Nanobody replacements against a ubiquitin-like domain from Eubacteriales

The nanobody covered one side of its target, a ubiquitin-like domain-containing protein from Eubacteriales. This surface was formed by a helix, the strands beside it and nearby loops, and it mixed hydrophobic side chains with charged and polar ones. All structures and outcomes here were computed, and no measurement of affinity backs them.

Target sequence, possibly one domain of a larger protein: MNRERAVIYFTMRLKNGKKREVDLDVPLTITANELVVGLNSAYHLGINTEDIKHCFLKAENPIALLRGNKTLADYKVMNGTRITFVEGEQ

Starting nanobody: QVQLVETGGGLVQPGGSLKLSCAASGSDLSFAKMGWYRQAPGKQRELVATMNIFGITESEDSVKGRFTISRDNAKNTVYLQMNSLKPEDTAVYYCNARDLSPTGREYWGQGTQVTVSS

Here is the predicted structure of the unmutated complex.
Amino acid sequence: MNRERAVIYFTMRLKNGKKREVDLDVPLTITANELVVGLNSAYHLGINTEDIKHCFLKAENPIALLRGNKTLADYKVMNGTRITFVEGEQ
Amino acid sequence: QVQLVETGGGLVQPGGSLKLSCAASGSDLSFAKMGWYRQAPGKQRELVATMNIFGITESEDSVKGRFTISRDNAKNTVYLQMNSLKPEDTAVYYCNARDLSPTGREYWGQGTQVTVSS
């Protein structure tokens, strides 16, 4: 079983203008949808995951729109990838 | 089918230690939020400790510094190391997993008895 993981930079841009940044060790074998569910649970982002088909996260290094049932490895997420959540845009 | 099986409970003296195990089958638990809960006779089930998919842990205040949750992904197993046990830790301990589906399905083990008594 491939258990490859990466450390990513997760940036949360909140409605009050505040920004929160954390480093996260994530499994690369989960899907983009599963990452959304996991982050929503961990950080109480207010995402409606019952409508998961409209949920996504923006990535940099490489640039991608993370959504659906492709894995993070499929998107080429790696150590140092930045993943951004903007409250109110999702 | 997902099954969670707890082992490692037993009778131990105050100040003693136990290590509980929760072995999973039917699902890869590295992709789940894992938790240990306990229920003493006549009381509601209460959270003891959790670990999310990122490895971030939380513990209830009464067990902080004494109980440690950990995970061995190769064995698909979650542990609860319990040190400095007290009589008030006596309970049935349950393993819980919540998956990464959009609604978050929960799975529970059968529980293992821990008794702390002289």

Residues are numbered sequentially along each chain, not by an antibody scheme. Every replacement was in one of the nanobody's binding loops, CDR1, CDR2 or CDR3. Each mutant was built on and compared with the reference, meaning the best design up to that point, initially the starting nanobody.

Mutant 1. Ile56Thr+Thr103Val made one side chain more polar and another less so. Ile56, in CDR2, had grazed target Leu24 and Tyr43, while Thr103, in CDR3, had lightly touched target Glu50. The pair was predicted to be very harmful, and the model could not place the nanobody with confidence. Losing hydrophobic surface near Leu24 or a hydroxyl near Glu50 might have mattered, but the two effects could not be separated.

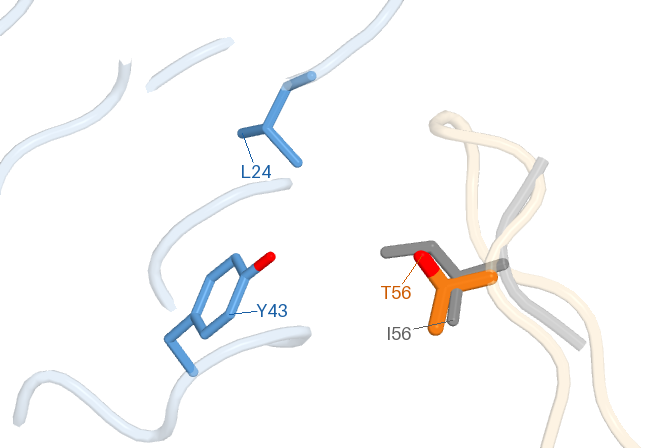
Ile56Thr near target Leu24 and Tyr43, with the old side chain gray, the new one orange and target residues blue. Throughout, dashed lines are the polar contacts of just the one model drawn; a bond that most other predictions lack is treated as absent in the text.

Mutant 2. Ser101Asn put an amide in CDR3, where the serine had made only slight contact with Val37 of the target helix. It ranked far lower than the reference and had no reliable binding pose. So faint a contact did not explain the loss; possibly asparagine disturbed the shape of the loop.

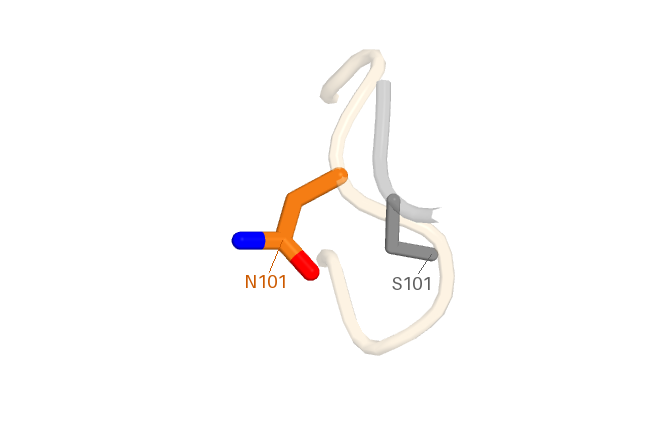
Ser101Asn, with no target residue near enough to be drawn.

Mutant 3. Ser101Tyr placed an aromatic ring at the same site on the fringe of target Val37. By the model, this mutant was much less likely to bind. No dependable complex emerged. Tyrosine kept a hydroxyl but carried it far from the backbone, on a ring that may have been too bulky here.

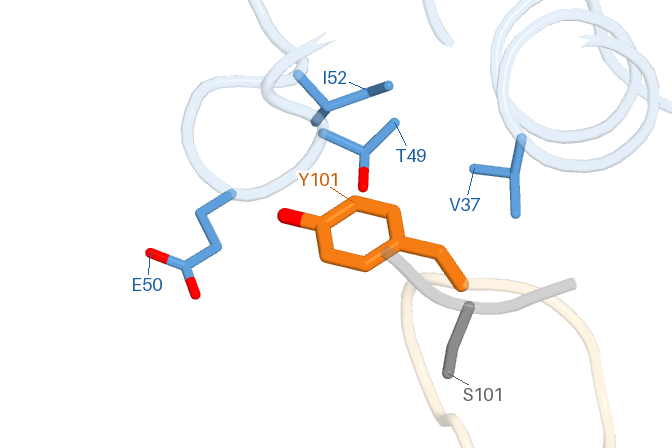
Ser101Tyr with target Val37, Thr49, Glu50 and Ile52.

Mutant 4. Phe54Met exchanged a CDR2 ring for a flexible hydrophobic chain. The phenylalanine had lain against target Leu24 and Val26 on a strand, and Leu35, Gly38, Leu39 and Ala42 on the helix. The mutant underperformed badly in silico, and its position on the target was uncertain. Hydrophobicity alone seemed insufficient: a flat, rigid ring probably filled the space between strand and helix better.

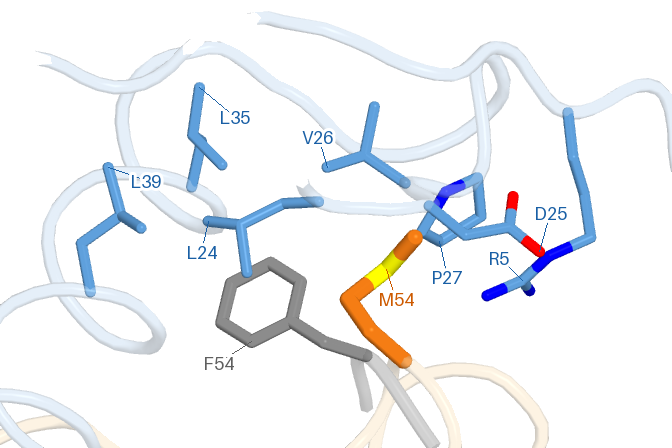
Phe54Met laid onto the earlier design's pose, with target residues including Leu24, Val26, Leu35 and Leu39.

Mutant 5. Ser101Thr added a methyl group to the CDR3 serine that brushed target Val37. The replacement was predicted to improve binding, and the mutant became the reference. Thr101 still only brushed Val37, so its own contacts did not account for the gain. Unlike asparagine or tyrosine, threonine kept a hydroxyl close to the backbone, and its branching may have steadied the loop.

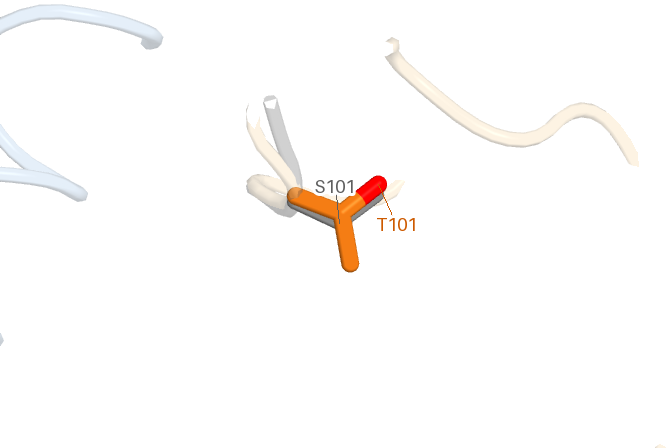
Ser101Thr, shown without target residues because none lay close enough.

Mutant 6. Asp28Ser, made with Thr101 now in place, removed a negative charge from CDR1. The aspartate had no persistent contact with the target in the reference. The mutant ranked much lower. Ser28 made no lasting contact either, leaving the drop unexplained by direct interactions, although longer-range attraction or loop shape could have been involved.

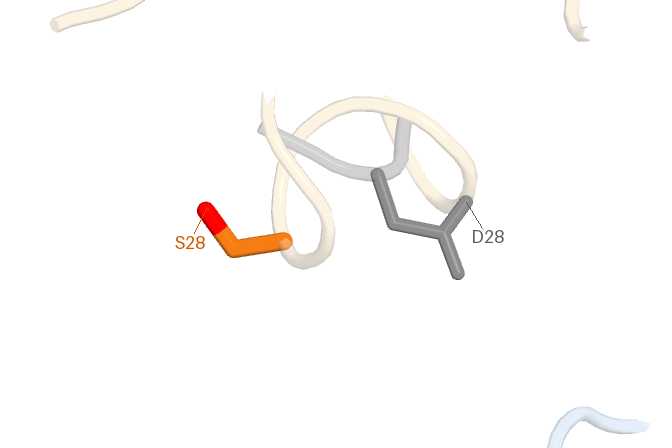
Asp28Ser, with the old binder laid onto the new pose and no target residue within drawing range.

Mutant 7. Leu100Ile+Thr101Gln altered adjacent CDR3 residues. Leu100 had rested on Glu34 and Val37 of the target helix, and Thr101 had skimmed Val37. Together the replacements were predicted to impair binding severely, and no trustworthy pose was found. Isoleucine moved a branch toward the backbone and glutamine introduced a long polar chain; either could have upset the fit against the helix.

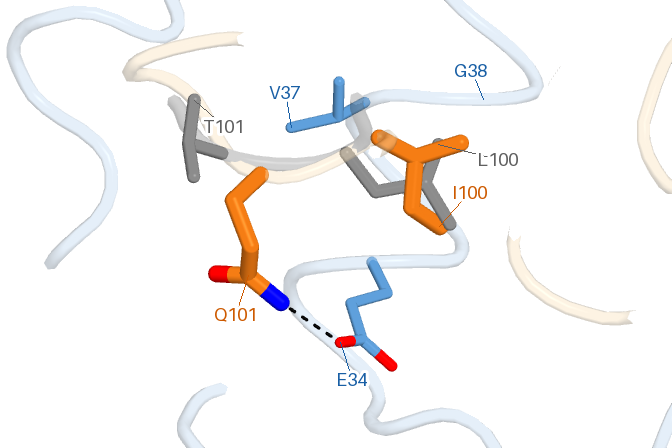
Leu100Ile+Thr101Gln with target Glu34, Val37 and Gly38.

Mutant 8. Phe54Tyr added a hydroxyl to the CDR2 ring seated among target Leu24, Val26, Leu35, Gly38, Leu39 and Ala42. This was predicted to be strongly harmful. The model no longer settled on a binding arrangement. The hydroxyl may have been crowded, or buried without a hydrogen-bond partner, which suggested that being aromatic was not enough.

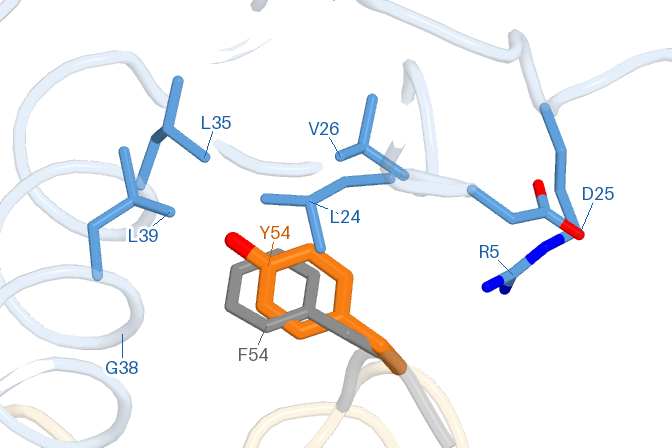
Phe54Tyr superimposed on the earlier design's pose, with target residues including Leu24, Val26, Leu35, Gly38 and Leu39.

Mutant 9. Asp99Ala removed a carboxylate from CDR3, at a residue in only marginal contact with target Val37. The mutant fell far below the reference in the ranking and could not be docked with confidence. The target contact offered little explanation. Aspartates often brace loops through internal hydrogen bonds, and Asp99 may have done so.

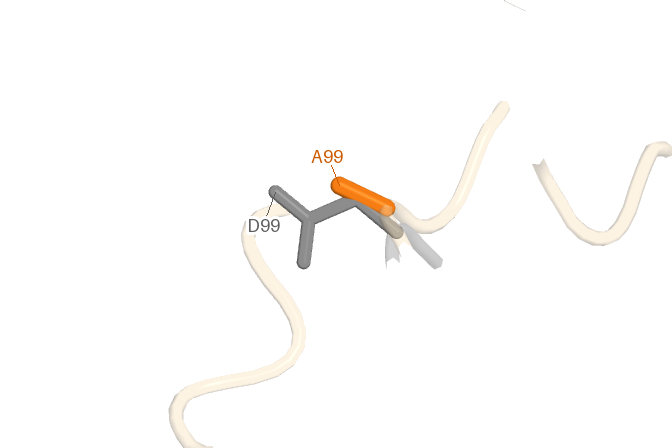
Asp99Ala, with no target residue close enough to appear.

Mutant 10. Ile53Val+Phe54Tyr changed neighboring CDR2 residues. In the reference, Ile53 had leaned on target Ile30, and Phe54 had occupied the hydrophobic patch between strand and helix. The model rated this mutant far less likely to bind and gave it no convincing pose. Phe54Tyr had done the same alone, so the result showed only that valine did not rescue it.

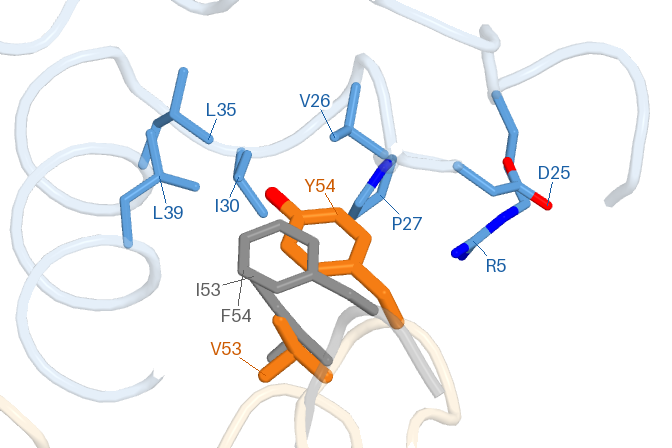
Ile53Val+Phe54Tyr laid onto the earlier design's pose, with target residues including Val26, Pro27, Ile30, Leu35 and Leu39.

Mutant 11. Ile53Leu+Thr57Ile also changed two CDR2 residues. Ile53 had contacted target Ile30, whereas Thr57 had no consistent partner on the target. The mutant outperformed the reference by a wide margin in silico and took its place. Leu53 packed against target Pro27 and made a backbone hydrogen bond to target Arg5, a bond also seen with Ile53 in the starting design. Ile57 stayed out of steady contact. Leucine's shape may have suited the proline ring, but this pair alone could not assign the credit.

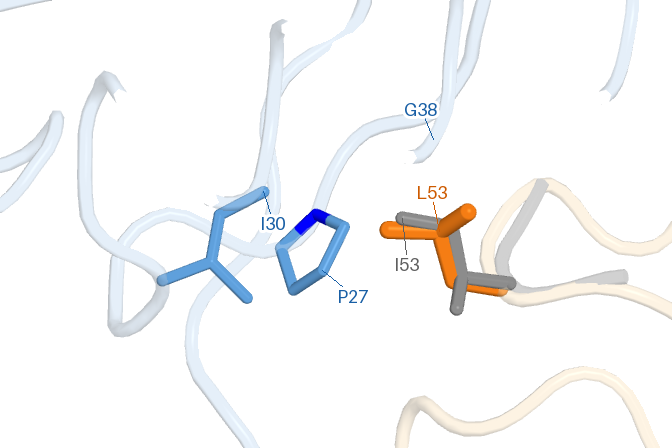
Ile53Leu with target Pro27, Ile30 and Gly38.

Mutant 12. Phe54Lys was made on the reference that now carried Leu53, Ile57 and Thr101. It put a charged chain in place of the ring that contacted target Leu24, Val26, Leu35, Gly38, Leu39 and Ala42. Predicted binding was greatly impaired, with no well-defined complex. Lysine lacked the ring's shape, and burying its charge among nonpolar residues would probably have been costly.

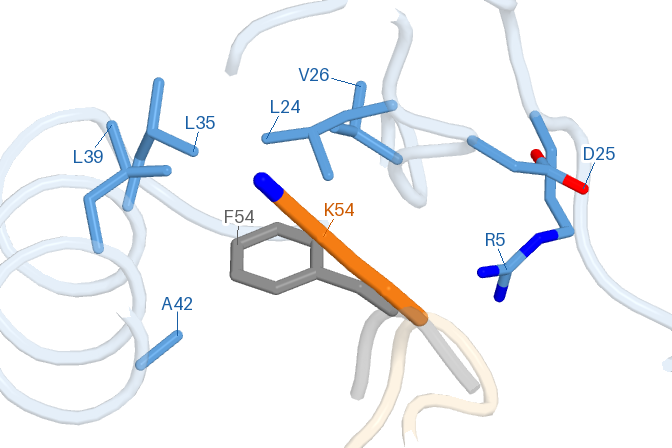
Phe54Lys overlaid on the earlier design's pose, with target residues including Leu24, Val26, Leu35, Leu39 and Ala42.

Mutant 13. Leu53Ile restored the original CDR2 residue while keeping Ile57. Leu53 had touched target Pro27 and bonded through the backbone to target Arg5. The mutant ranked lower. Ile53 kept the hydrogen bond but lost the Pro27 contact, and nanobody Thr103 no longer packed against target Glu50. This isolated a contribution from leucine, probably because branching farther from the backbone let it reach Pro27. Whether Ile57 also helped remained open.

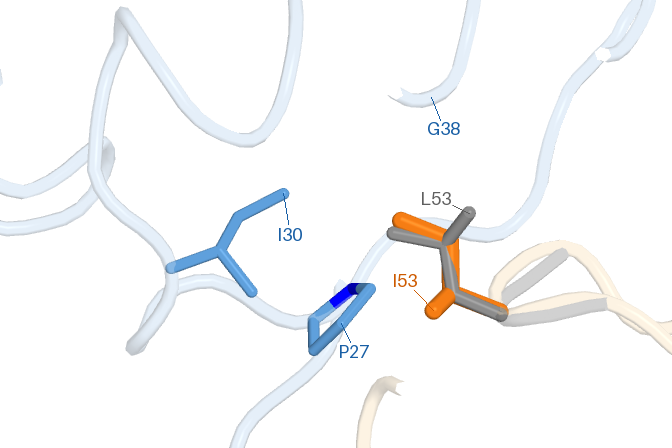
Leu53Ile beside target Pro27, Ile30 and Gly38.

Mutant 14. Leu100Ile was made alone, at the CDR3 leucine lying across target Glu34 and Val37. It was predicted to be highly harmful. Ile100 retained Glu34 but lost Val37. Elsewhere, nanobody Ile56 gained packing against target Tyr43, while nanobody Thr103 lost its packing against Glu50. The isomer apparently fitted the helix less well and may have shifted the whole binder. Leu100Ile could thus have sufficed for the loss in mutant 7, leaving the effect of Gln101 unknown.

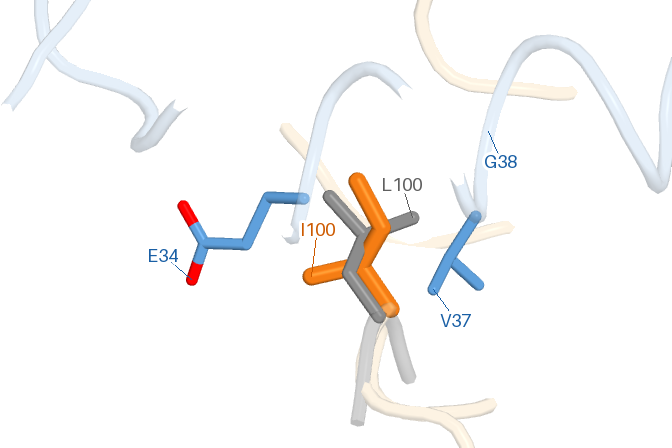
Leu100Ile against target Glu34, Val37 and Gly38.

Mutant 15. Phe31Gln substituted a polar amide for the CDR1 ring that had covered target Pro27 and Ile30. The mutant performed far worse in silico, and its placement was unreliable. Aromatic rings stack well on proline, and glutamine probably could not provide equivalent nonpolar cover.

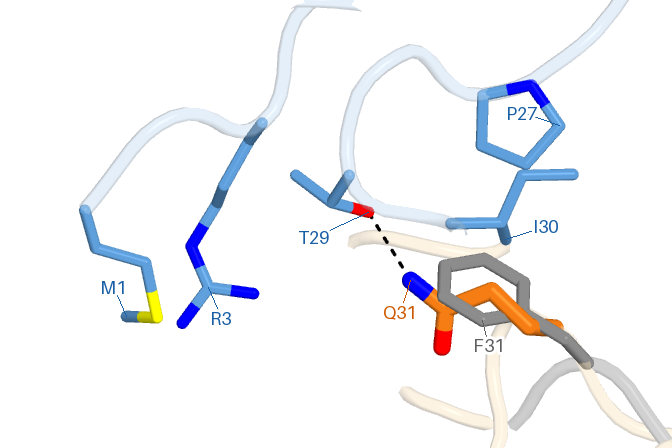
Phe31Gln with target Met1, Arg3, Pro27, Thr29 and Ile30.

Mutant 16. Phe54Gly removed the CDR2 side chain that had spanned the target patch from Leu24 and Val26 to Leu35, Gly38, Leu39 and Ala42. Binding became much less likely by the model, which found no credible pose. Glycine presumably left the patch unfilled and may also have loosened the loop.

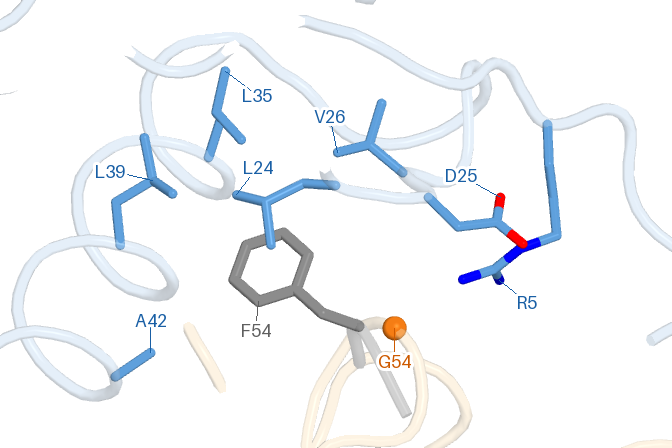
Phe54Gly placed on the earlier design's pose, with target residues including Leu24, Val26, Leu35, Leu39 and Ala42.

Mutant 17. Lys33Arg+Ile56Val combined two conservative replacements. Lys33, in CDR1, had just reached target Ser41, and Ile56, in CDR2, had glanced off target Leu24 and Tyr43. The mutant ranked far lower. Neither Arg33 nor Val56 held a steady target contact. These light contacts may have mattered more than they appeared to, but neither replacement was tested alone.

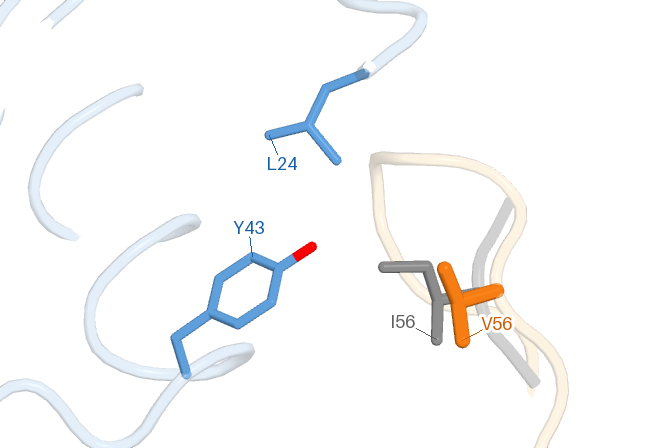
Ile56Val near target Leu24 and Tyr43.

Mutant 18. Leu53Phe enlarged the CDR2 residue that sat against target Pro27 and made the backbone bond to target Arg5. It was predicted to impair binding sharply, and the model lost confidence in the pose. The ring may have been too large for a site where leucine fitted and isoleucine did somewhat less well.

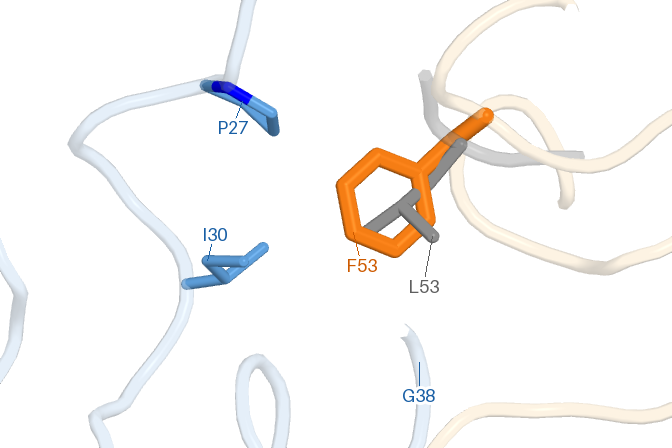
Leu53Phe with target Pro27, Ile30 and Gly38.

The best design overall was mutant 11, carrying Ile53Leu+Thr57Ile+Ser101Thr. It ranked far higher than the starting nanobody, and its interface was predicted with confidence.

Final nanobody: QVQLVETGGGLVQPGGSLKLSCAASGSDLSFAKMGWYRQAPGKQRELVATMNLFGIIESEDSVKGRFTISRDNAKNTVYLQMNSLKPEDTAVYYCNARDLTPTGREYWGQGTQVTVSS

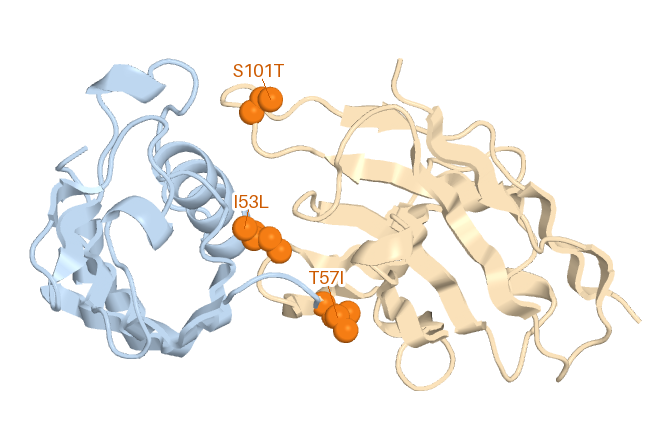
The final complex, with the target pale blue, the binder pale orange and side chains that differ from the start as orange spheres.

Against this target, the predictions favored a closely fitted hydrophobic center. Nanobody Phe54 made the broadest contact, filling the patch of target Leu24, Val26, Leu35, Gly38, Leu39 and Ala42; methionine, tyrosine, lysine and glycine all ranked far below it. Beside it, Phe31 covered target Pro27 and Ile30 and was much preferred to a polar amide. Position 53 favored leucine over isoleucine or phenylalanine, combining Pro27 packing with a backbone hydrogen bond to target Arg5.

In CDR3, the predictions favored leucine at position 100 against target Glu34 and Val37, and a small hydroxyl-bearing residue at 101, preferably threonine. Nanobody Pro102, never varied, made a backbone hydrogen bond to target Thr49 and packed against Ile52, while Thr103 lay against target Glu50. Both nanobody aspartates tested were best kept: Asp99 perhaps supported its loop, and Asp28 formed a salt bridge with target Arg3 in the final model, a possible clue to mutant 6. The changes to avoid, by the model, were added polarity or altered shape in the hydrophobic center, extra bulk at 53 or 101, and removal of a side-chain group merely because it made little contact.